# Substitutions in a nanobody directed at LSm8

The target was the U6 snRNA-associated Sm-like protein LSm8.

Target sequence: MTSALENYINRTVAVITSDGRMIVGTLKGFDQTINLILDESHERVFSSSQGVEQVVLGLYIVRGDNVAVIGEIDEETDSALDLGNIRAEPLNSVAH

Starting nanobody, numbered sequentially along the chain: EVQLVESGGGLVKPGGSLRLSCAASGFTVSRYLMAWFRQAPGKEREFVSVIDSRGLTLYADSVKGRFTISRDNAKNSLYLQMNSLRAEDTAVYYCARRGPSRRPDGTEPRDYWGQGTLVTVSS

Predicted complex (target, then binder):
């Protein structure tokens, strides 16, 4: 169940939470219920009227019952993004 | 004033055990995400363990199964029980209150660190 996450240790991941937040950080640990500890983390806050706001979180636990999607960020591609020019509707709650 | 004071460090042989303590004042430990970090000579400070307000614990892979984080709410203290110690565990260990700061007014996160306690694992 958790063996795929072992490959992501010390890599930058993006986590979509069930309440619609996007948390980006370095995965430092996890358990069998997919509770995650991220370091150097921030939330990316999307809006239709402004660029993506990055809210610094630092060391942050994403609870397993709040994890909807996990993916590794390709840092070269991500560093080339111009977050200040991205516009998107915020996600609604992601209950599934 | 928030303060964190670590104690319990010392010299121990490989395979030994040691228990670190962190006395907290100025806040209630059980209401925050609390962490242990460590810094070996010449290395960056690295994550060891966390405990959150619900009692969830998580560990770095390198210490999982050997270290146990806990707290005593009556004493407002955080602990790290270290078993099966190895030479690579030699480091200054820091107690920390680290948590998200997500304020509409842009308030930055506040990280609080203790002074550290030295653990040396040597034969």
């Amino acid at each position: 169940m958790t063996s795929a996450l072992e490959n992501y240790i010390n890599r930058t991941v993006a986590v979509i939470t069930s309440d619609g937040r996007m948390i980006v950080g370095t995965l430092k640990g996890f358990d069998q219920t997919i509770n995650l500890i991220l370091d150097e983390s921030h939330e990316r806050v999307f809006s239709s009227s402004q660029g993506v706001e990055q809210v610094v979180l630092g060391l942050y636990i994403v609870r397993g019952d709040n994890v909807a999607v996990i993916g590794e960020i390709d840092e070269e591609t991500d560093s080339a993004l111009d977050l200040g020019n991205i516009r998107a509707e915020p996600l609604n709650s992601v209950a599934h | 004033e928030v303060q964190l004071v670590e104690s319990g460090g010392g010299l121990v042989k490989p395979g030994g055990s040691l228990r670190l303590s962190c006395a907290a004042s100025g806040f209630t430990v059980s209401r925050y995400l609390m962490a242990w970090f460590r810094q070996a000579p010449g290395k960056e400070r690295e994550f060891v363990s966390v405990i959150d307000s619900r009692g969830l614990t998580l560990y770095a892979d390198s210490v999982k199964g050997r270290f146990t984080i806990s707290r005593d709410n009556a004493k407002n203290s955080l602990y790290l029980q270290m078993n099966s110690l190895r030479a690579e565990d030699t480091a200054v260990y820091y107690c920390a209150r680290r948590g998200p700061s997500r304020r509409p007014d842009g308030t930055e996160p506040r990280d609080y660190w203790g002074q550290g306690t030295l653990v040396t694992v040597s034969s």

All structures and binding outcomes described here were predicted by computation, and none came from an assay.

## 1. L56R

The first mutant placed arginine at the binder's Leu56, a CDR2 residue that rested against Asn35 and Ile61 of the target. L56R yielded a binder predicted to grip the target far less firmly than the starting design, which remained the incumbent. No bound arrangement could be assigned reliably. A long, charged side chain was probably ill suited to the nonpolar surface of Ile61.

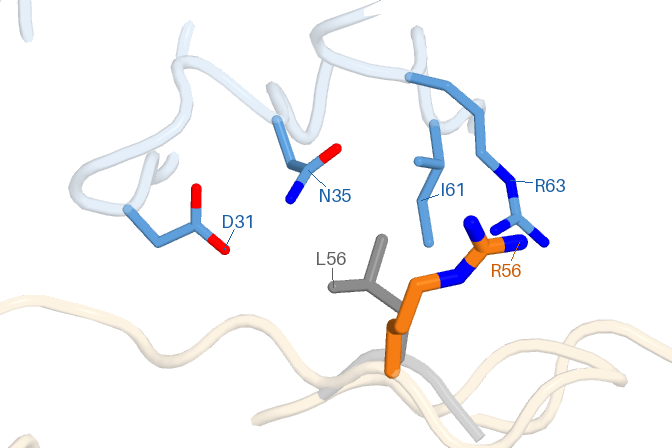
L56R laid onto the earlier pose, with the old side chain gray, the new one orange, and target residues Asp31, Asn35, Ile61 and Arg63 blue. The close-ups each come from a single predicted structure, whose polar contacts are dashed; some don't hold up in repeat predictions, and the text doesn't count them.

## 2. V50A+L56I

This mutant exchanged Leu56 for isoleucine and shortened Val50, a CDR2 residue touching target Ile37, Leu59 and Ile61. Predicted binding fell sharply, and the pair was discarded. The new contacts were uncertain. Alanine may have left a hydrophobic gap, or isoleucine's branching may have spoiled the fit, but the two effects were not separated.

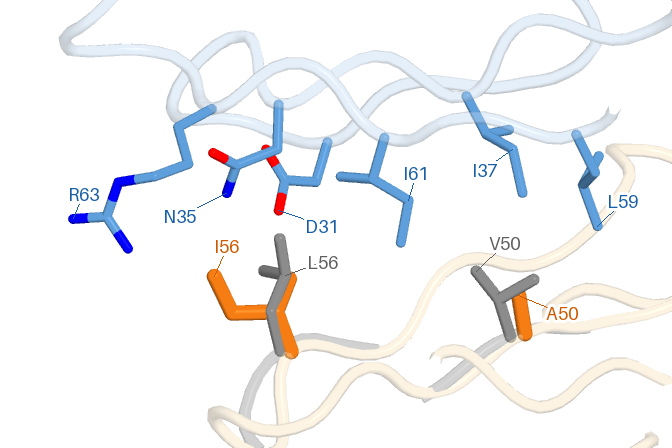
V50A+L56I beside target Asn35, Ile37, Leu59 and Ile61.

## 3. L56T

Threonine, which is smaller and more polar, replaced binder Leu56 next to target Asn35 and Ile61. Once L56T was introduced, the modelled interaction weakened greatly, and leucine was retained. The complex had no dependable geometry, although threonine plausibly lacked the reach to cover Ile61.

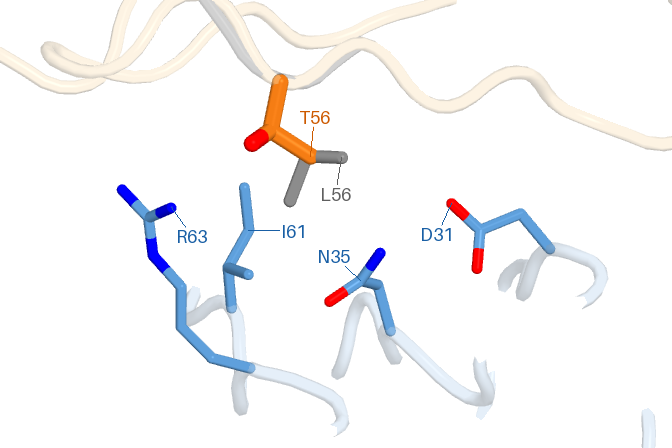
L56T laid onto the earlier pose near target Asn35 and Ile61.

## 4. S101I+P109F

Both substitutions lay in CDR3, where Ser101 had no persistent partner and Pro109 touched target Val56. Under S101I+P109F, predicted affinity went up, and this mutant became the incumbent. Phe109 lay against both Val56 and Gly58 of the target, whereas Ile101 made no lasting contact. An unfavorable approach of binder Arg102 to target Arg21 also disappeared. Broader aromatic packing or reduced repulsion may have helped, but neither substitution was tested alone.

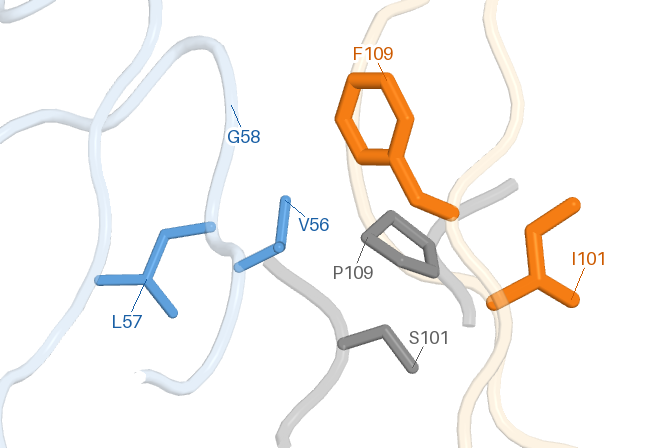
S101I+P109F with target Val56, Leu57 and Gly58.

## 5. L56F

An aromatic ring replaced the binder's Leu56 at its contact with target Asn35 and Ile61. The resulting binder was expected to hold the target much less firmly than the incumbent and was set aside. Its placement was unresolved. Since phenylalanine is also nonpolar, the loss suggested that shape mattered here as well as hydrophobicity.

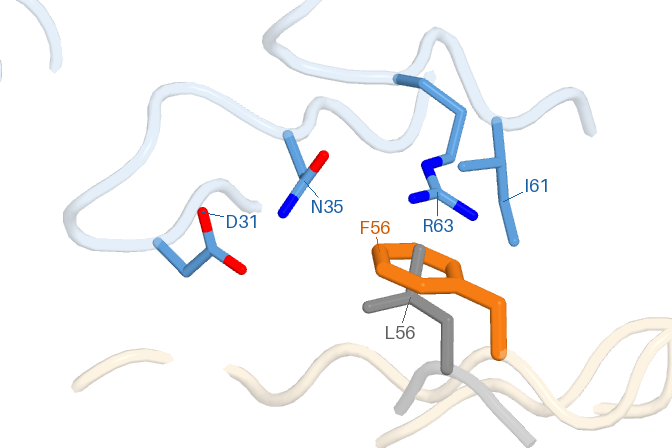
L56F among target Asp31, Asn35, Ile61 and Arg63.

## 6. D52W+L58N

In CDR2, Asp52 touched target Ile61 and formed a salt bridge with Arg63. Binder Leu58 nestled among target Phe30, Asp31, Asn35, Leu36, Ile37 and Ile61. With D52W+L58N, computed binding dropped steeply, and the incumbent stood. No trustworthy complex emerged. Tryptophan could not preserve the charge pair, and asparagine brought a polar amide to a largely nonpolar patch, so either could have been responsible.

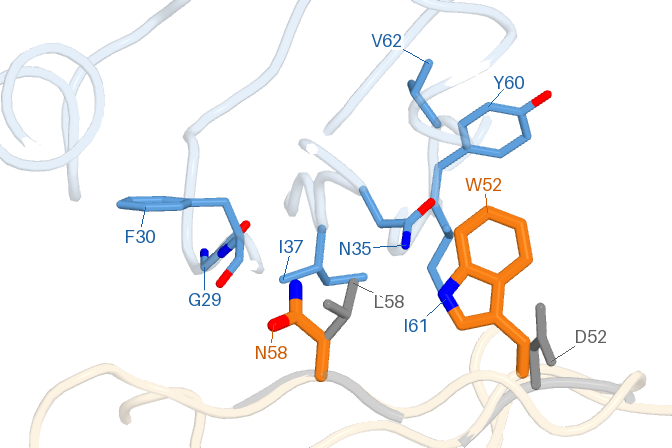
D52W+L58N laid onto the earlier pose near target Phe30, Asn35, Ile37 and Ile61.

## 7. L33A+L58A

Two binder leucines were cut back to alanine: Leu33 in CDR1, which touched target Leu59 and Ile61, and Leu58, which covered the patch around target Ile37. Once both were shortened, the predicted interaction weakened severely, and neither change was kept. The binding mode was left undefined. Loss of buried hydrophobic surface was a likely cause, though each site's share was unknown.

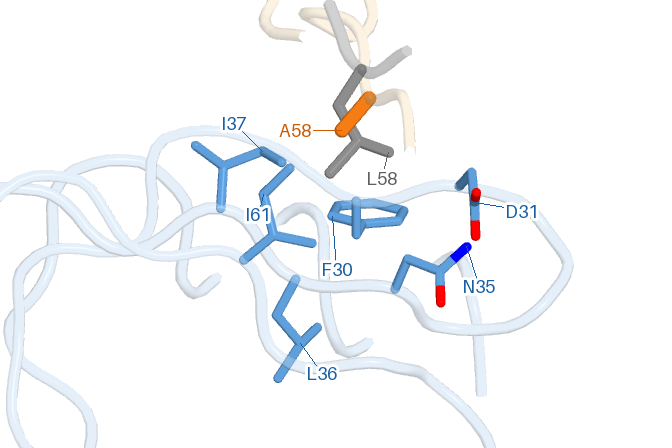
The L58A substitution with target Phe30, Leu36, Ile37 and Ile61.

## 8. L33K+L56F

Lysine replaced binder Leu33, beside target Leu59 and Ile61, while phenylalanine replaced binder Leu56, beside Asn35 and Ile61. Under this pair, modelled affinity fell far below that of the incumbent. New contacts could not be established. Because L56F alone had already caused a large loss, the cost of a charge at position 33 could not be judged.

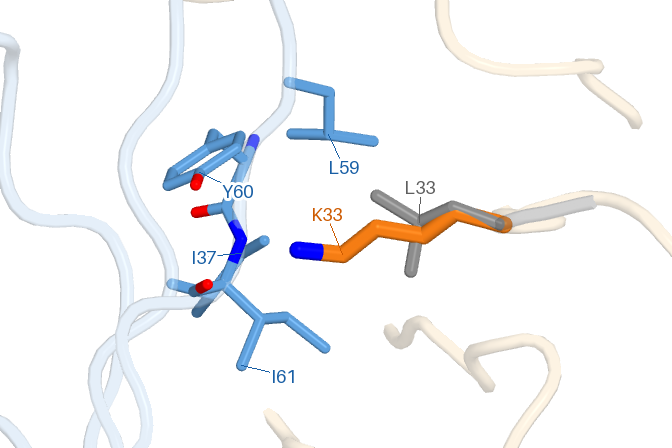
L33K laid onto the earlier pose near target Ile37, Leu59, Tyr60 and Ile61.

## 9. R102Q

Arg102 in CDR3, which had no stable target contact in the incumbent, became neutral glutamine. R102Q gave a binder predicted to grip far less firmly, so arginine stayed. The mutant could not be positioned with confidence, and the incumbent's contacts did not explain the loss. An effect on loop conformation or overall charge remained conjectural.

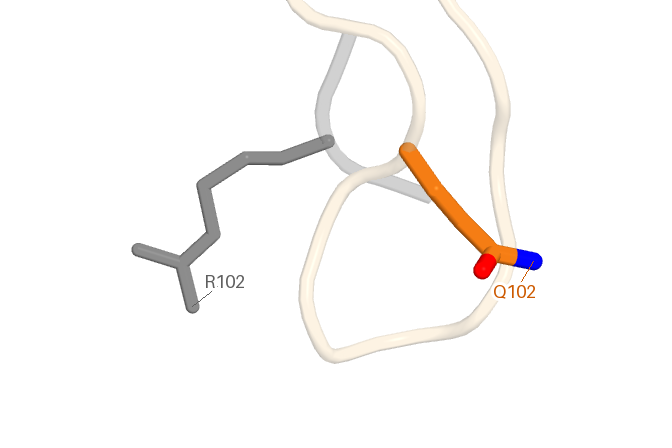
R102Q laid onto the earlier pose, with no target residue near enough to draw.

## 10. L56Y

Tyrosine was placed where binder Leu56 met target Asn35 and Ile61. Expected binding went down markedly, leaving the incumbent unchanged. No well-defined complex was obtained. As with phenylalanine, the rigid ring may have been too bulky, and the hydroxyl evidently offered no rescue.

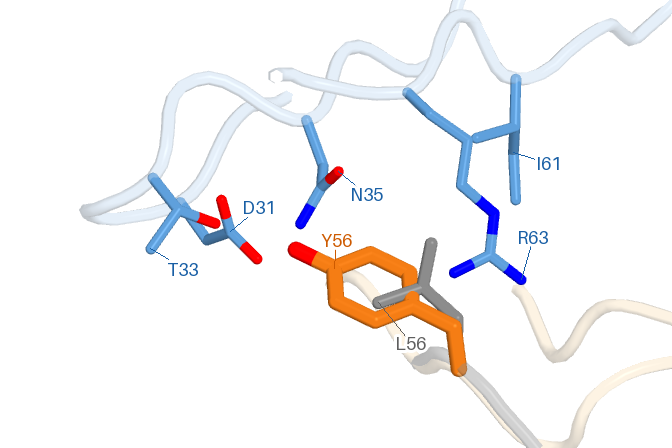
L56Y laid onto the earlier pose near target Thr33, Asn35, Ile61 and Arg63.

## 11. L56Y+L58G

The same tyrosine was combined with removal of the binder's Leu58 side chain, altering two leucines that shared target Asn35 and Ile61. With both introduced, the computed interaction weakened drastically, and the pair was dropped. The interface could not be described reliably. L56Y could have accounted for the result alone, although glycine probably sacrificed further packing.

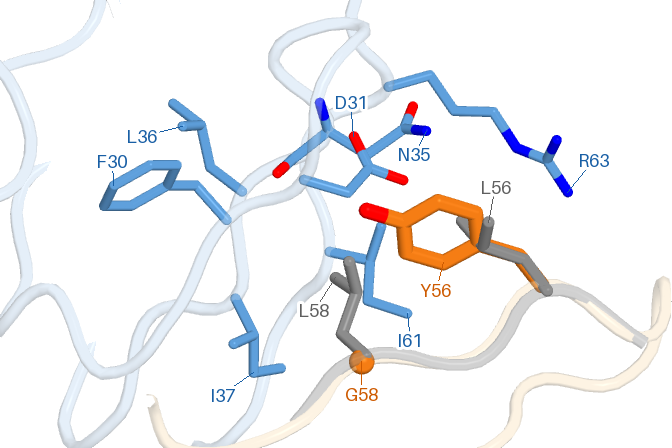
L56Y+L58G laid onto the earlier pose near target Phe30, Asn35, Ile37 and Ile61.

## 12. R54D

This substitution reversed the charge of Arg54 in CDR2, which lay against the similarly positive Arg63 of the target. Under R54D, predicted affinity rose, and the mutant became the incumbent, retaining S101I+P109F. Asp54 only grazed Arg63. The gain therefore seemed to reflect relief of repulsion, since no new salt bridge was seen.

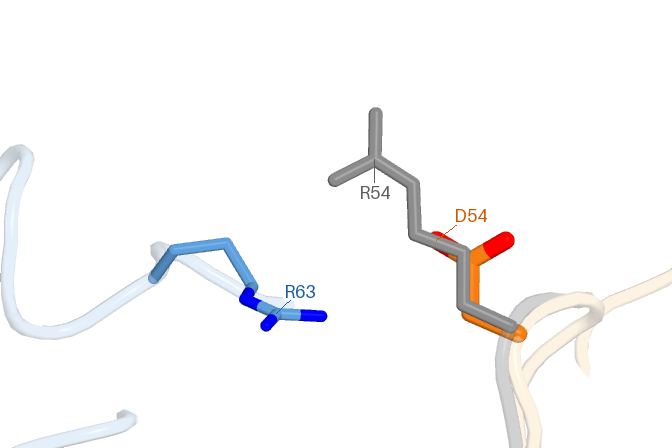
R54D with target Arg63.

## 13. F109P+D111K

In CDR3, Phe109, which touched target Val56 and Gly58, reverted to proline, and Asp111, which had no regular partner, became lysine. F109P+D111K yielded a binder modelled to grip more firmly than the incumbent, which it replaced.

Lys111 formed a salt bridge with target Asp39 and leaned on Leu59, while Pro109 made no sustained contact. Binder Arg98 gave up its own bridge to Asp39 and hydrogen-bonded to the backbone of target Leu57 and Leu59. Binder Ile101 also took over from Pro100 against Leu57. A positive partner for Asp39 may have freed Arg98 to engage the backbone, but the contributions of the two substitutions were not isolated.

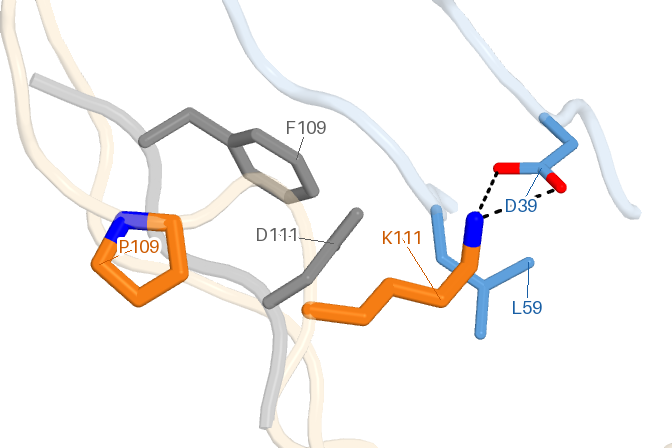
F109P+D111K with target Asp39 and Leu59, the old binder laid onto the new pose.

## 14. D54E+L58A

Binder Asp54, in marginal contact with target Arg63, was lengthened to glutamate, and Leu58 was shortened at the patch around target Ile37. Predicted binding declined greatly, and both changes were rejected. No credible bound geometry was found. Since glutamate preserved the charge, lost leucine packing was the likelier cause, though unproven.

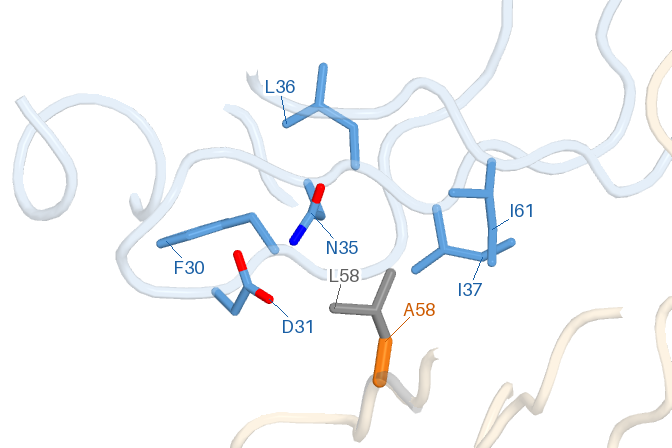
L58A laid onto the earlier pose near target Phe30, Asn35, Ile37 and Ile61.

## 15. L58F

Binder Leu58 was enlarged to phenylalanine within the site lined by target Phe30, Leu36, Ile37 and Ile61. Once L58F was introduced, the modelled interaction became much weaker, and leucine was kept. The ring's contacts remained uncertain. This single substitution suggested a closely fitted site that did not readily accept a larger, flatter side chain.

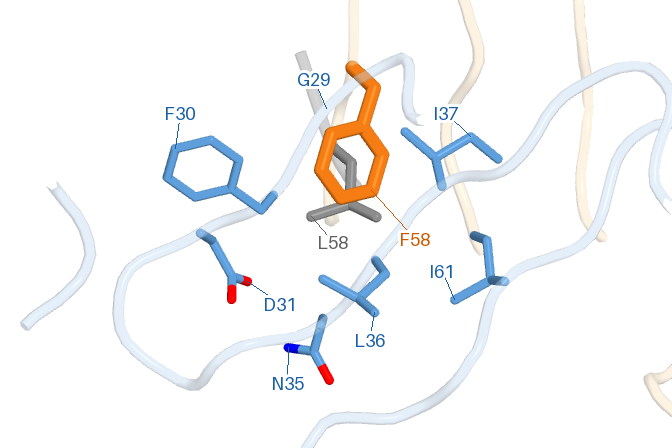
L58F among target Gly29, Phe30, Leu36, Ile37 and Ile61.

## 16. L58A+R98Q

Alanine replaced binder Leu58 at the same patch, and glutamine replaced Arg98, the CDR3 residue bonded to the backbone of target Leu57 and Leu59. Under L58A+R98Q, computed affinity went down steeply, and the incumbent was retained. The mutant had no reliable orientation on the target. Packing and hydrogen bonding may both have suffered, in unknown proportions.

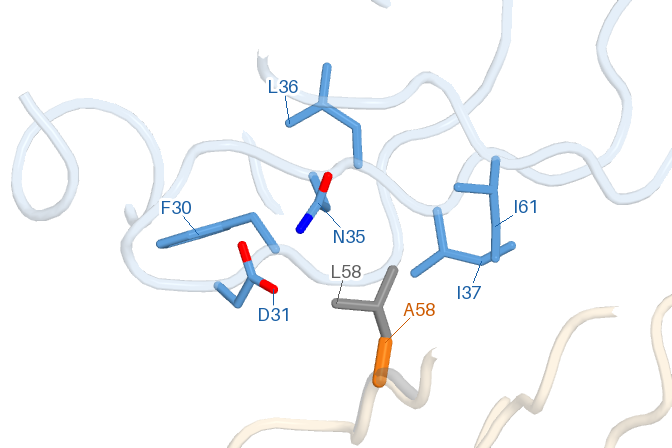
L58A laid onto the earlier pose beside target Asp31, Leu36, Ile37 and Ile61.

## The preferred design and the requirements of the target

The best design was mutant 13, which was predicted to bind far better than the start. It carried R54D+S101I+D111K, position 109 having returned to proline.

Final sequence: EVQLVESGGGLVKPGGSLRLSCAASGFTVSRYLMAWFRQAPGKEREFVSVIDSDGLTLYADSVKGRFTISRDNAKNSLYLQMNSLRAEDTAVYYCARRGPIRRPDGTEPRKYWGQGTLVTVSS

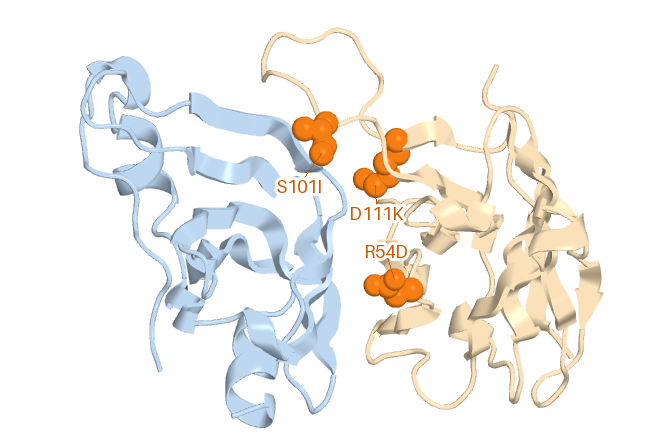
The whole final complex, with the target pale blue, the binder pale orange and the side chains differing from the start shown as orange spheres.

The predictions favored a closely fitted hydrophobic surface over the target's strand residues Ile37 and Ile61 and its loop residue Leu59. In the confidently modelled final complex, binder Leu33, Val50, Leu56 and Leu58 supplied this surface, together with framework Phe37 and Phe47. Leucine outperformed every alternative tried at positions 56 and 58, although only phenylalanine was tested alone at 58. Positions 33 and 50 were changed only in pairs, and the framework residues were never varied.

Around this core, the predictions favored complementary charge: aspartate at binder positions 52 and 54 near target Arg63, and lysine at 111 opposite target Asp39. In CDR3, Arg98 bonded to the target backbone and Ile101 covered target Leu57. Binder Arg102 was also worth retaining, and in the final complex it touched target Val56 and shared a backbone hydrogen bond with it. The changes to avoid, on these predictions, were a positive charge facing Arg63, aromatic rings at binder positions 56 and 58, and small or polar replacements for the core leucines.